# Substitutions in an antibody Fv against an MchS3 family protein

The target was an MchS3 family protein from Erwiniaceae, possibly a single domain of it.

Target sequence: MIRVALLLLVTSSSAHAMSLEEDLEKVTYFSWGNDGFIAQQSEGKRLYEKILSSEKSENLFLKIINSASATNESKLYAACGLSIINKNRIDEFVMARGFVTVLQGDILRKENFAGRIAKIKEKGCEG

Starting Fv, numbered sequentially along each chain: VH: QVQLVQSGAELKKPGSSVKVSCKASGYTSPEDSMNWVKQAPGQGLEWIGRIWPSTGKIHYNQDFKDKATLTVDKSTNTAYMELSSLRSEDTAVYYCARYHIPISVDWGQGTLVTVSS VL: DIQMTQSPSTLSASVGDRVTITCKASENDDGVASWYQQKPGKAPKLLIYGTDDLHTGVPSRFSGSGSGTDFTLTISSLQPDDFATYYCGQMSIKRVTFGQGTKVEVK

The two are predicted to dock like this:
């Protein structure tokens, strides 16, 4: 009963969003814009935009940030979303350790996760 | 883990062509690419190019753009590399390699192509 | 056109030795490096990705380091299974570049 109530936040209206969120959690690099992948959005950015347009976007991004199984890169996408929706929630829930792989142009780079989170908090992901 | 199985060894005459296949079990992301690598006898690894099975897009090493043609059959999960106008310097083992950005690369067993008159 | 230059090209070593192989990229793009092991007649095998991350199942005596243009593979205590040829590589969306290889052979 109690366990079912928590799991059934996957309502019919949010079942697809739960699937999108689970897919975003698995991305292994962070990319913004059409960097390097045949001038098209990365799968991570595409999933991010679909989640951002969801009525449950804040809750889904928070779930990603708090997920033990989500990649650090997926948490960058979640921080990007929260920087638009409710910037204060980034400070509250992100514990940034380790590194992230970032695609810039056609080059994969390794960046400090905490440093990239700090940039997102200050300037968002556009700039 | 992805397993890559390549077609068998080929003995070819100069001027002919060859098509090497690489069958993959399980693609997990549209962004995974299939890469082809040449290793001439006693030599190092030389990247030929890559193809994304999801879109059919290709990047070639400039040195191979007139030598190699990469294709994919999504229905059978099989990538192909065709080498044209074979010469003795094309004698090599050719590997396919699946790149899972940025975490892993899985290699096929290699296909020996021998070009001999 | 980024080129990767490895050194040394051949290294003679004994079991238990600390082995260091270096790889230098011709341009500083702040990219990451990968390291591969190849034994005669076998396909290459990934050891290190992301400059310093061990691939699953790779023994902890292998480590990677570096940044900018300079990358290093270290084997802290060489084992009999480690006599092989090692390649560095740098992968991007548009290209893959390999170093020329370093053969580690029995002294």
């Amino acid at each position: 009963m109690i366990r079912v109530a928590l799991l059934l936040l996957v309502t019919s209206s949010s079942a697809h969003a739960m699937s999108l969120e689970e897919d975003l959690e698995k991305v292994t690099y962070f990319s913004w814009g059409n960097d390097g992948f045949i001038a098209q959005q990365s799968e991570g950015k595409r999933l991010y935009e679909k989640i951002l347009s969801s009525e449950k976007s804040e809750n889904l991004f928070l779930k990603i940030i708090n997920s033990a199984s989500a990649t650090n890169e997926s948490k960058l996408y979640a921080a990007c979303g929260l920087s638009i929706i409710n910037k204060n929630r980034i400070d509250e829930f992100v514990m940034a350790r380790g590194f992230v792989t970032v695609l810039q142009g056609d080059i994969l780079r390794k960046e400090n996760f905490a440093g990239r989170i700090a940039k997102i908090k200050e300037k968002g992901c556009e700039g | 883990q992805v397993q890559l199985v390549q077609s068998g060894a080929e003995l070819k005459k100069p001027g002919s062509s060859v098509k090497v296949s690489c069958k993959a079990s399980g693609y997990t992301s549209p962004e995974d690419s299939m890469n082809w690598v040449k290793q001439a006898p006693g030599q190092g690894l030389e990247w030929i190019g890559r193809i994304w099975p999801s879109t059919g897009k290709i990047h070639y090493n400039q040195d191979f753009k007139d030598k190699a043609t990469l294709t994919v059959d999504k229905s059978t999960n099989t990538a192909y590399m065709e080498l044209s106008s074979l010469r003795s310097e094309d004698t090599a083992v050719y590997y396919c390699a699946r790149y899972h950005i940025p975490i892993s690369v899985d290699w096929g067993q290699g296909t020996l192509v021998t070009v001999s008159s | 056109d980024i080129q990767m230059t490895q050194s040394p090209s051949t290294l003679s070593a004994s079991v238990g030795d600390r082995v260091t192989i270096t790889c230098k990229a011709s341009e500083n793009d702040d990219g990451v490096a990968s390291w591969y092991q190849q034994k005669p007649g076998k396909a290459p095998k990934l050891l290190i990705y992301g400059t310093d991350d061990l691939h699953t199942g790779v023994p902890s005596r292998f480590s990677g380091s570096g940044s900018g243009t300079d990358f290093t593979l270290t084997i802290s205590s060489l084992q009999p299974d480690d006599f092989a040829t090692y390649y560095c590589g740098q992968m991007s969306i548009k290209r893959v570049t390999f170093g020329q290889g370093t053969k580690v052979e029995v002294k």

All structures and binding outcomes were predicted by computation rather than measured.

## Heavy p.Thr55Asp

Heavy p.Thr55Asp ranked lower than the starting design, which remained the parent. In CDR-H2, the threonine had only grazed target Gln40. The variant could not be placed reliably, and so marginal a contact did not explain why.

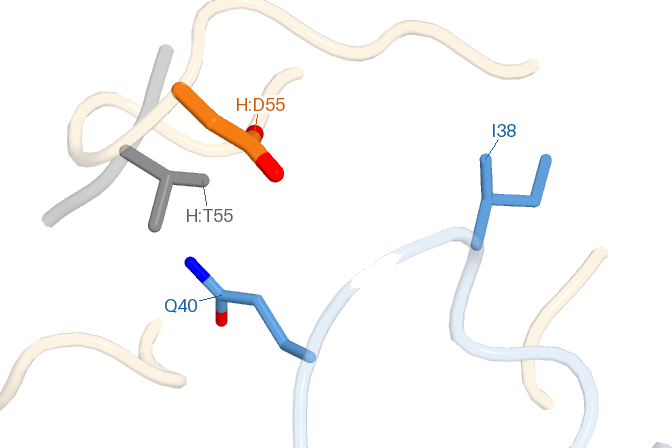
Heavy p.Thr55Asp with target Ile38 and Gln40, showing the old side chain in gray, the new in orange and the target's residues in blue. Only one of the repeated predictions is pictured each time, with dashes for its possible hydrogen bonds; only those that persist from model to model count as bonds in the text.

## Heavy p.Ile103Lys and light p.Asp29Lys

Together, heavy p.Ile103Lys and light p.Asp29Lys were superior by the score and were carried forward. In CDR-H3, heavy Lys103 lost the isoleucine's steady packing against target Thr28. In CDR-L1, light Lys29 kept a backbone hydrogen bond to target Arg109, while contact with target Ile107 passed to light Asn28. These changes offered no clear reason for the gain.

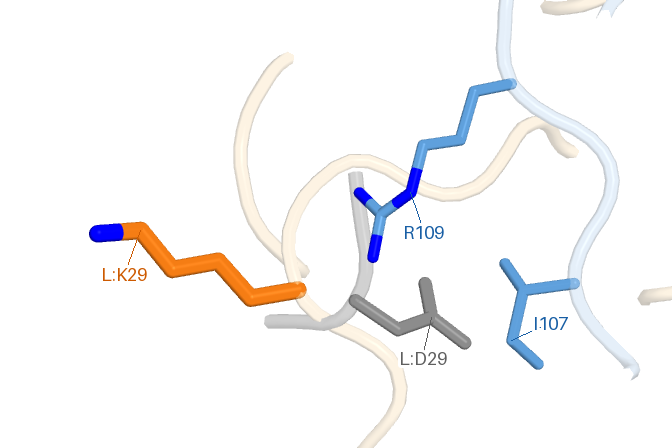
Light p.Asp29Lys with target Ile107 and Arg109.

## Light p.Asp53Trp

Light p.Asp53Trp was far less likely to bind than the parent, by the model. This CDR-L2 aspartate had formed a salt bridge with target Lys110, which a bulky, neutral indole cannot do. Lost charge, added bulk or both may explain why no dependable pose emerged.

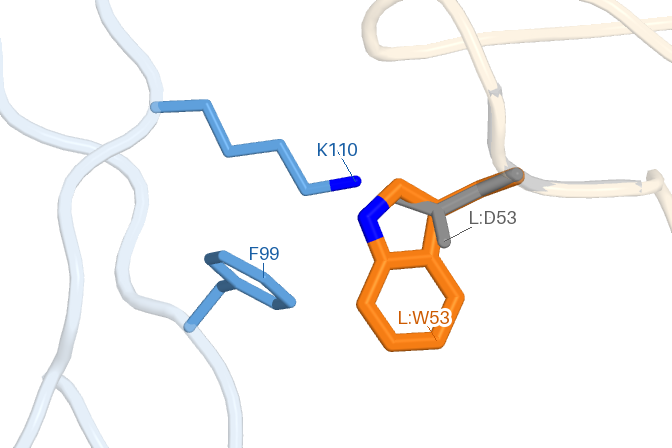
Light p.Asp53Trp, laid onto the parent's pose, with target Phe99 and Lys110.

## Light p.Val32Arg and p.Asp53Gln

The variant combining light p.Val32Arg and p.Asp53Gln ranked far lower, and its placement was uncertain. Light Val32, in CDR-L1, had shared a backbone hydrogen bond with target Leu108 and rested against the strand from Leu108 to Lys110. Arginine brought a long cation to this basic stretch, while glutamine removed an acidic partner of target Lys110. Either could have been responsible.

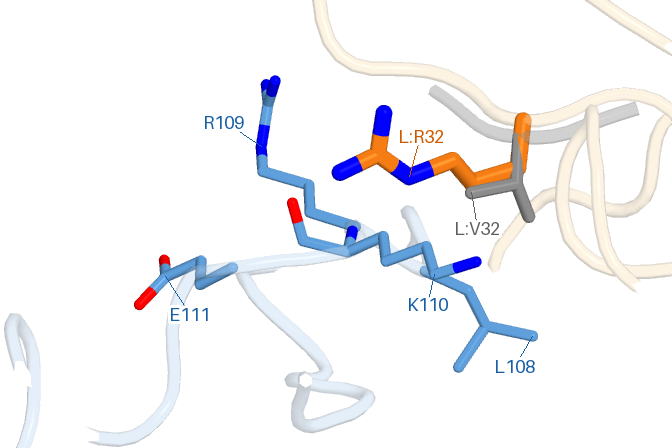
Light p.Val32Arg, laid onto the parent's pose, with target Leu108, Arg109, Lys110 and Glu111.

## Heavy p.His59Ser and light p.Ser92Pro

Heavy p.His59Ser with light p.Ser92Pro ranked about level with the parent and was not retained. Heavy position 59, in CDR-H2, traded contact with target Ile38 for Phe37. In CDR-L3, light Pro92 lacked the serine's hydrogen bond to target Asp106 but lay against both Asp106 and Ile107, suggesting that the hydroxyl was replaceable.

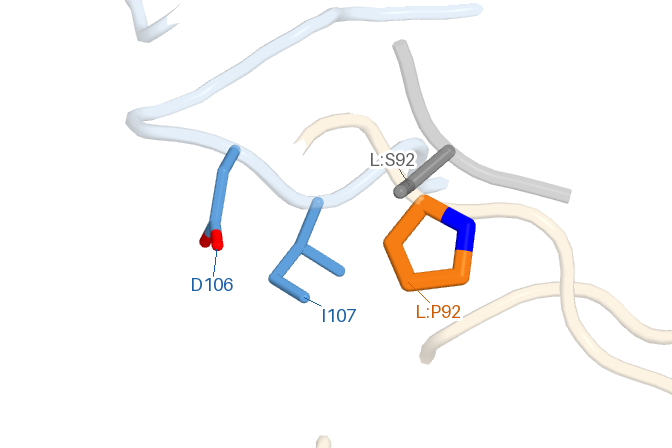
Light p.Ser92Pro with target Asp106 and Ile107.

## Heavy p.Glu31Gln and light p.Ile93Tyr

By the score, heavy p.Glu31Gln with light p.Ile93Tyr was far inferior. Heavy Glu31, in CDR-H1, had hydrogen-bonded to target Tyr29 and the backbone of Glu43. Light Ile93, in CDR-L3, had nestled against target Phe37 and Leu103, its backbone bonded to Asp106. Without a credible pose, the lost charge could not be separated from possible crowding by the tyrosine.

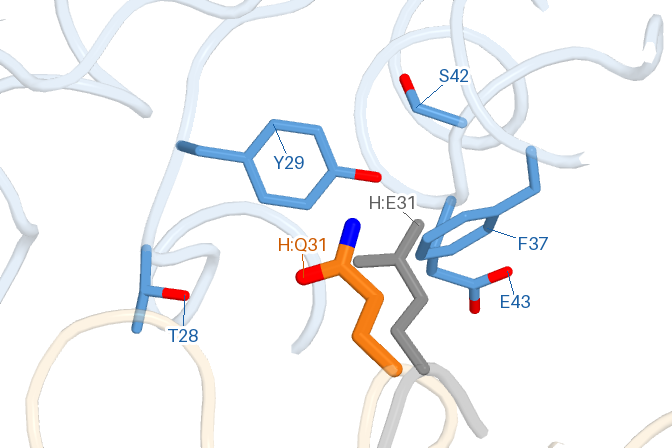
Heavy p.Glu31Gln, laid onto the parent's pose, with target Tyr29, Phe37, Ser42 and Glu43.

## Heavy p.Glu31Asp

Heavy p.Glu31Asp ranked higher and became the parent. Aspartate gave up the hydrogen bond to target Tyr29, yet still packed against Tyr29 and Glu43 and bonded to the latter's backbone. Heavy Pro30 and Trp52 gained contacts with target Gln40, so the shorter acid may have let the loops settle closer.

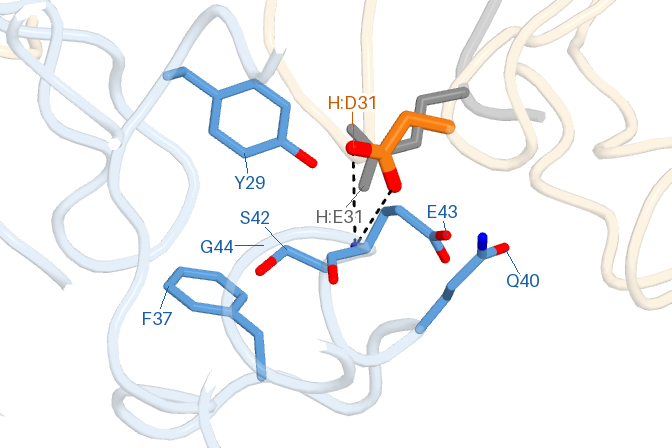
Heavy p.Glu31Asp with target Tyr29, Gln40, Ser42 and Glu43.

## Light p.Lys29Asn

The model made light p.Lys29Asn less likely to bind. Asparagine preserved the backbone bond to target Arg109 and touched Ile107, but light Asn28 lost its own contact with Ile107, and light Val32 its packing against target Leu108. Lysine perhaps helped indirectly, by favoring a better arrangement of the loop.

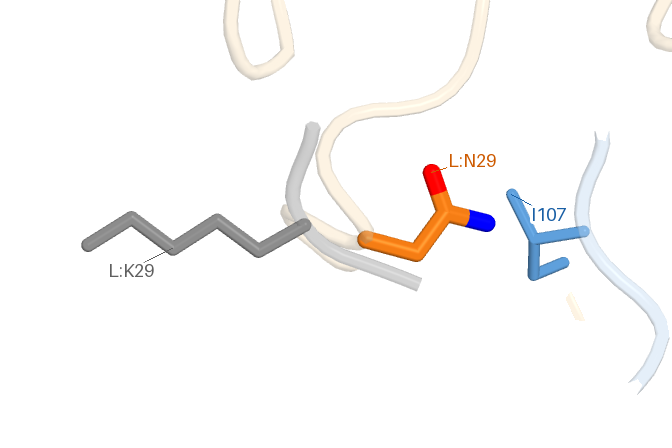
Light p.Lys29Asn with target Ile107.

## Heavy p.Asp31Glu and light p.Ser92Val

The reversion heavy p.Asp31Glu, paired with light p.Ser92Val, ranked lower. Glutamate recovered its hydrogen bond to target Tyr29, but heavy Pro30 and Trp52 lost hold of target Gln40. Light Val92 exchanged a hydrogen bond to target Asp106 for packing against Ile107. The reversion alone might have explained the decline, leaving valine's effect unresolved.

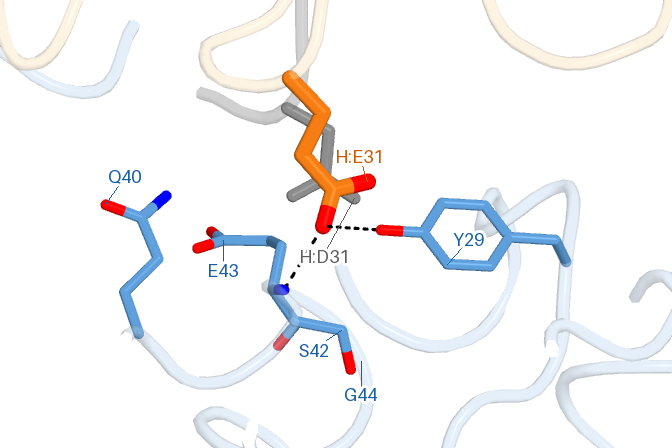
Heavy p.Asp31Glu with target Tyr29, Gln40 and Glu43.

## Light p.Ile93Val

Light p.Ile93Val was comparable to the parent by the score, and isoleucine was kept. Valine still met target Leu103 and bonded through its backbone to Asp106. A slightly smaller branched hydrocarbon apparently served equally well.

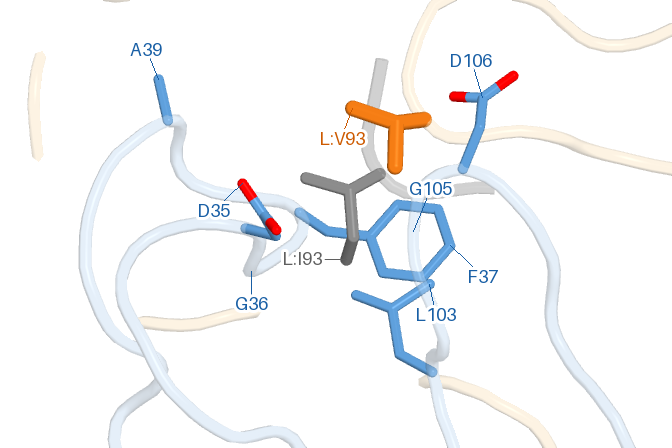
Light p.Ile93Val with target Phe37, Leu103 and Asp106.

## Heavy p.Pro30Ser and light p.Asp30Asn

Combining heavy p.Pro30Ser and light p.Asp30Asn gave an inferior variant by the score. Heavy Ser30 hydrogen-bonded to target Glu43, replacing the proline's packing there and its backbone bond to Gln40. Light Asn30 merely touched target Arg109, where aspartate had formed a salt bridge. The lost charge pair and a more flexible CDR-H1 were both plausible causes.

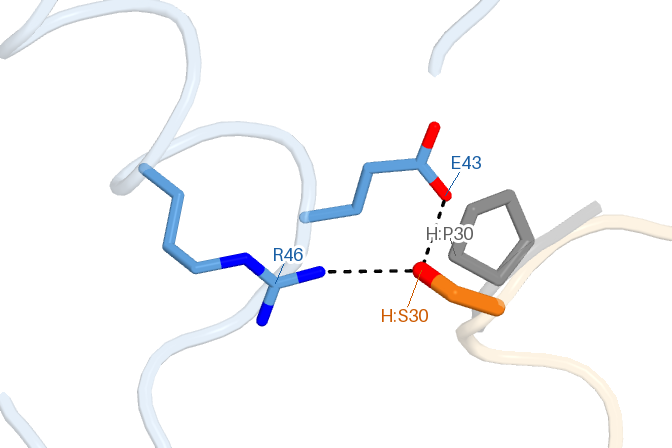
Heavy p.Pro30Ser with target Glu43 and Arg46.

## Heavy p.Ile101Phe and light p.Asp30Gly

With heavy p.Ile101Phe and light p.Asp30Gly, the Fv was far less likely to bind, by the model, and found no convincing pose. Heavy Ile101, in CDR-H3, had lain against target Tyr29 and Leu108, its backbone bonded to Thr28. A rigid ring may have fitted poorly there, although glycine also removed the salt bridge to target Arg109.

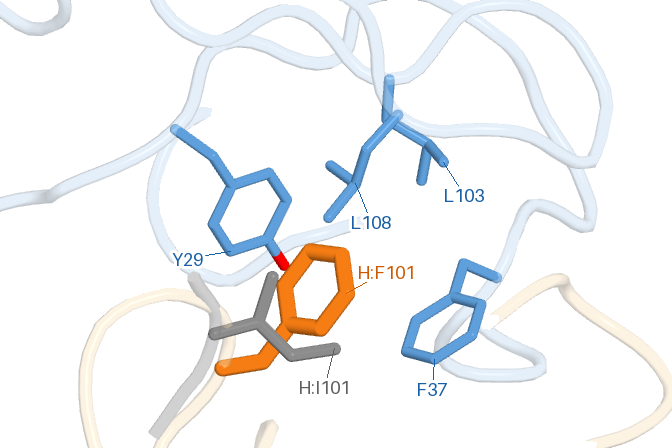
Heavy p.Ile101Phe with target Tyr29, Phe37, Leu103 and Leu108.

## Heavy p.Asp31Glu and light p.Ile93Trp

Heavy p.Asp31Glu with light p.Ile93Trp ranked far lower. Glutamate again bonded to target Tyr29, and the heavy chain's contacts with Gln40 again disappeared. Light Trp93 spread across target Gly36, Phe37, Ala39 and Asp106 but left Leu103. The drop exceeded the earlier difference between glutamate and aspartate alone, suggesting that the indole contributed despite its broader footprint.

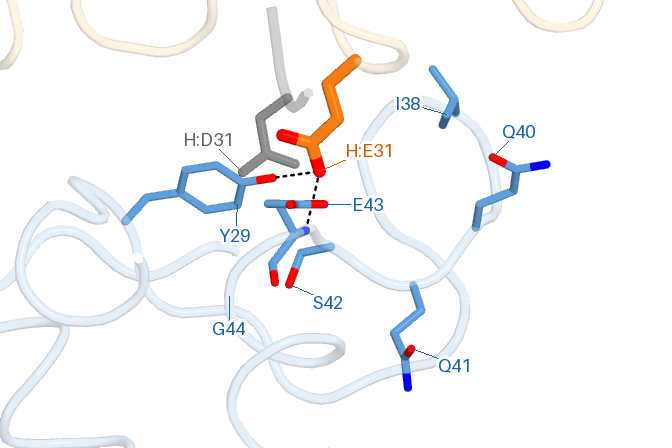
Heavy p.Asp31Glu with target Tyr29, Gln40 and Glu43.

## Heavy p.Ile101Trp and light p.Lys94Arg

The pair heavy p.Ile101Trp and light p.Lys94Arg was far inferior by the score. Heavy Trp101 reached target Leu103 as well as Tyr29 and Leu108, but forfeited the backbone bond to Thr28. Light Arg94, in CDR-L3, kept its backbone bond to target Asp106 without the lysine's packing. Aromatic bulk at heavy position 101 was again suspect, though never tested alone.

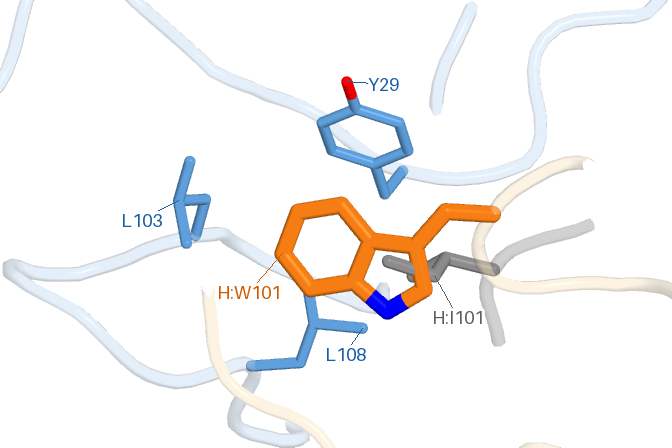
Heavy p.Ile101Trp with target Tyr29, Leu103 and Leu108.

## Heavy p.Thr55Asp and light p.Ser92Ala

Heavy p.Thr55Asp together with light p.Ser92Ala was more likely to bind, by the model, and both were carried forward. Heavy Asp55 only brushed target Ala39, whereas threonine had by then hydrogen-bonded to Gln40. Light Ala92 stayed against target Asp106 without the serine's hydrogen bond, and light Ile93 gained packing there. The contacts did not clearly explain the improvement. Because p.Thr55Asp had ranked lower in a different parent, neither substitution could be credited alone.

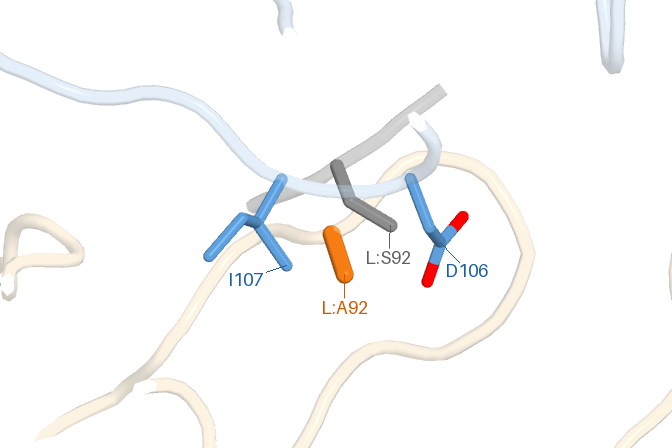
Light p.Ser92Ala with target Asp106 and Ile107.

## Light p.Val32Gly

Light p.Val32Gly ranked far lower than the parent. Valine's packing against target Leu108 and Arg109 vanished, along with its backbone bond to Leu108. The pose shifted, and light Lys29 lost its bond to target Arg109. Although glycine has the same backbone bonding groups, the branched side chain probably held them in position.

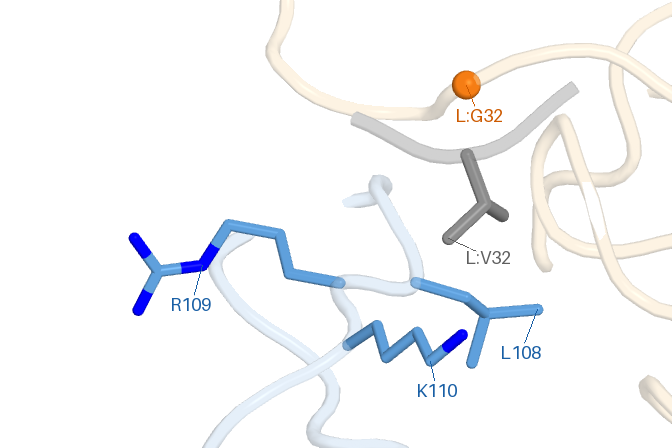
Light p.Val32Gly with target Leu108, Arg109 and Lys110.

## The resulting design

The best design carried heavy p.Glu31Asp, p.Thr55Asp and p.Ile103Lys with light p.Asp29Lys and p.Ser92Ala. It ranked far higher than the start, with moderate confidence in its predicted interface.

Final sequence: VH: QVQLVQSGAELKKPGSSVKVSCKASGYTSPDDSMNWVKQAPGQGLEWIGRIWPSDGKIHYNQDFKDKATLTVDKSTNTAYMELSSLRSEDTAVYYCARYHIPKSVDWGQGTLVTVSS VL: DIQMTQSPSTLSASVGDRVTITCKASENKDGVASWYQQKPGKAPKLLIYGTDDLHTGVPSRFSGSGSGTDFTLTISSLQPDDFATYYCGQMAIKRVTFGQGTKVEVK

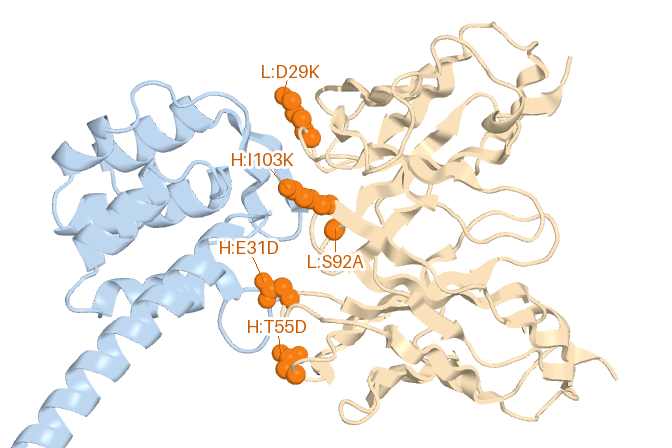
The final complex, with the target in pale blue, the Fv in pale orange and side chains differing from the start as orange spheres.

## What the predictions favored

The predictions favored backbone hydrogen bonds along target residues 106 to 110, supported by compact, branched side chains. Light position 32 suited valine, and position 93 isoleucine or valine against target Leu103. Heavy Ile101 similarly joined packing against target Tyr29 and Leu108 to a backbone bond with Thr28.

Acids suited target Lys110, which paired with light Asp52 and Asp53, although position 52 was never varied. Light Asp30 also seemed worth keeping, though its bridge to target Arg109 was absent from the final model. Aspartate was preferred to glutamate at heavy position 31, beside target Tyr29 and Glu43, and lysine to asparagine at light position 29. Light position 92 accommodated alanine or proline in paired substitutions.

The changes to avoid were glycine or arginine at light position 32, removal of the acid at light 53, and aromatic rings at light 93 or heavy 101, although much of this evidence came from pairs. Overall, the predictions favored close fit and charge pairing over larger side chains.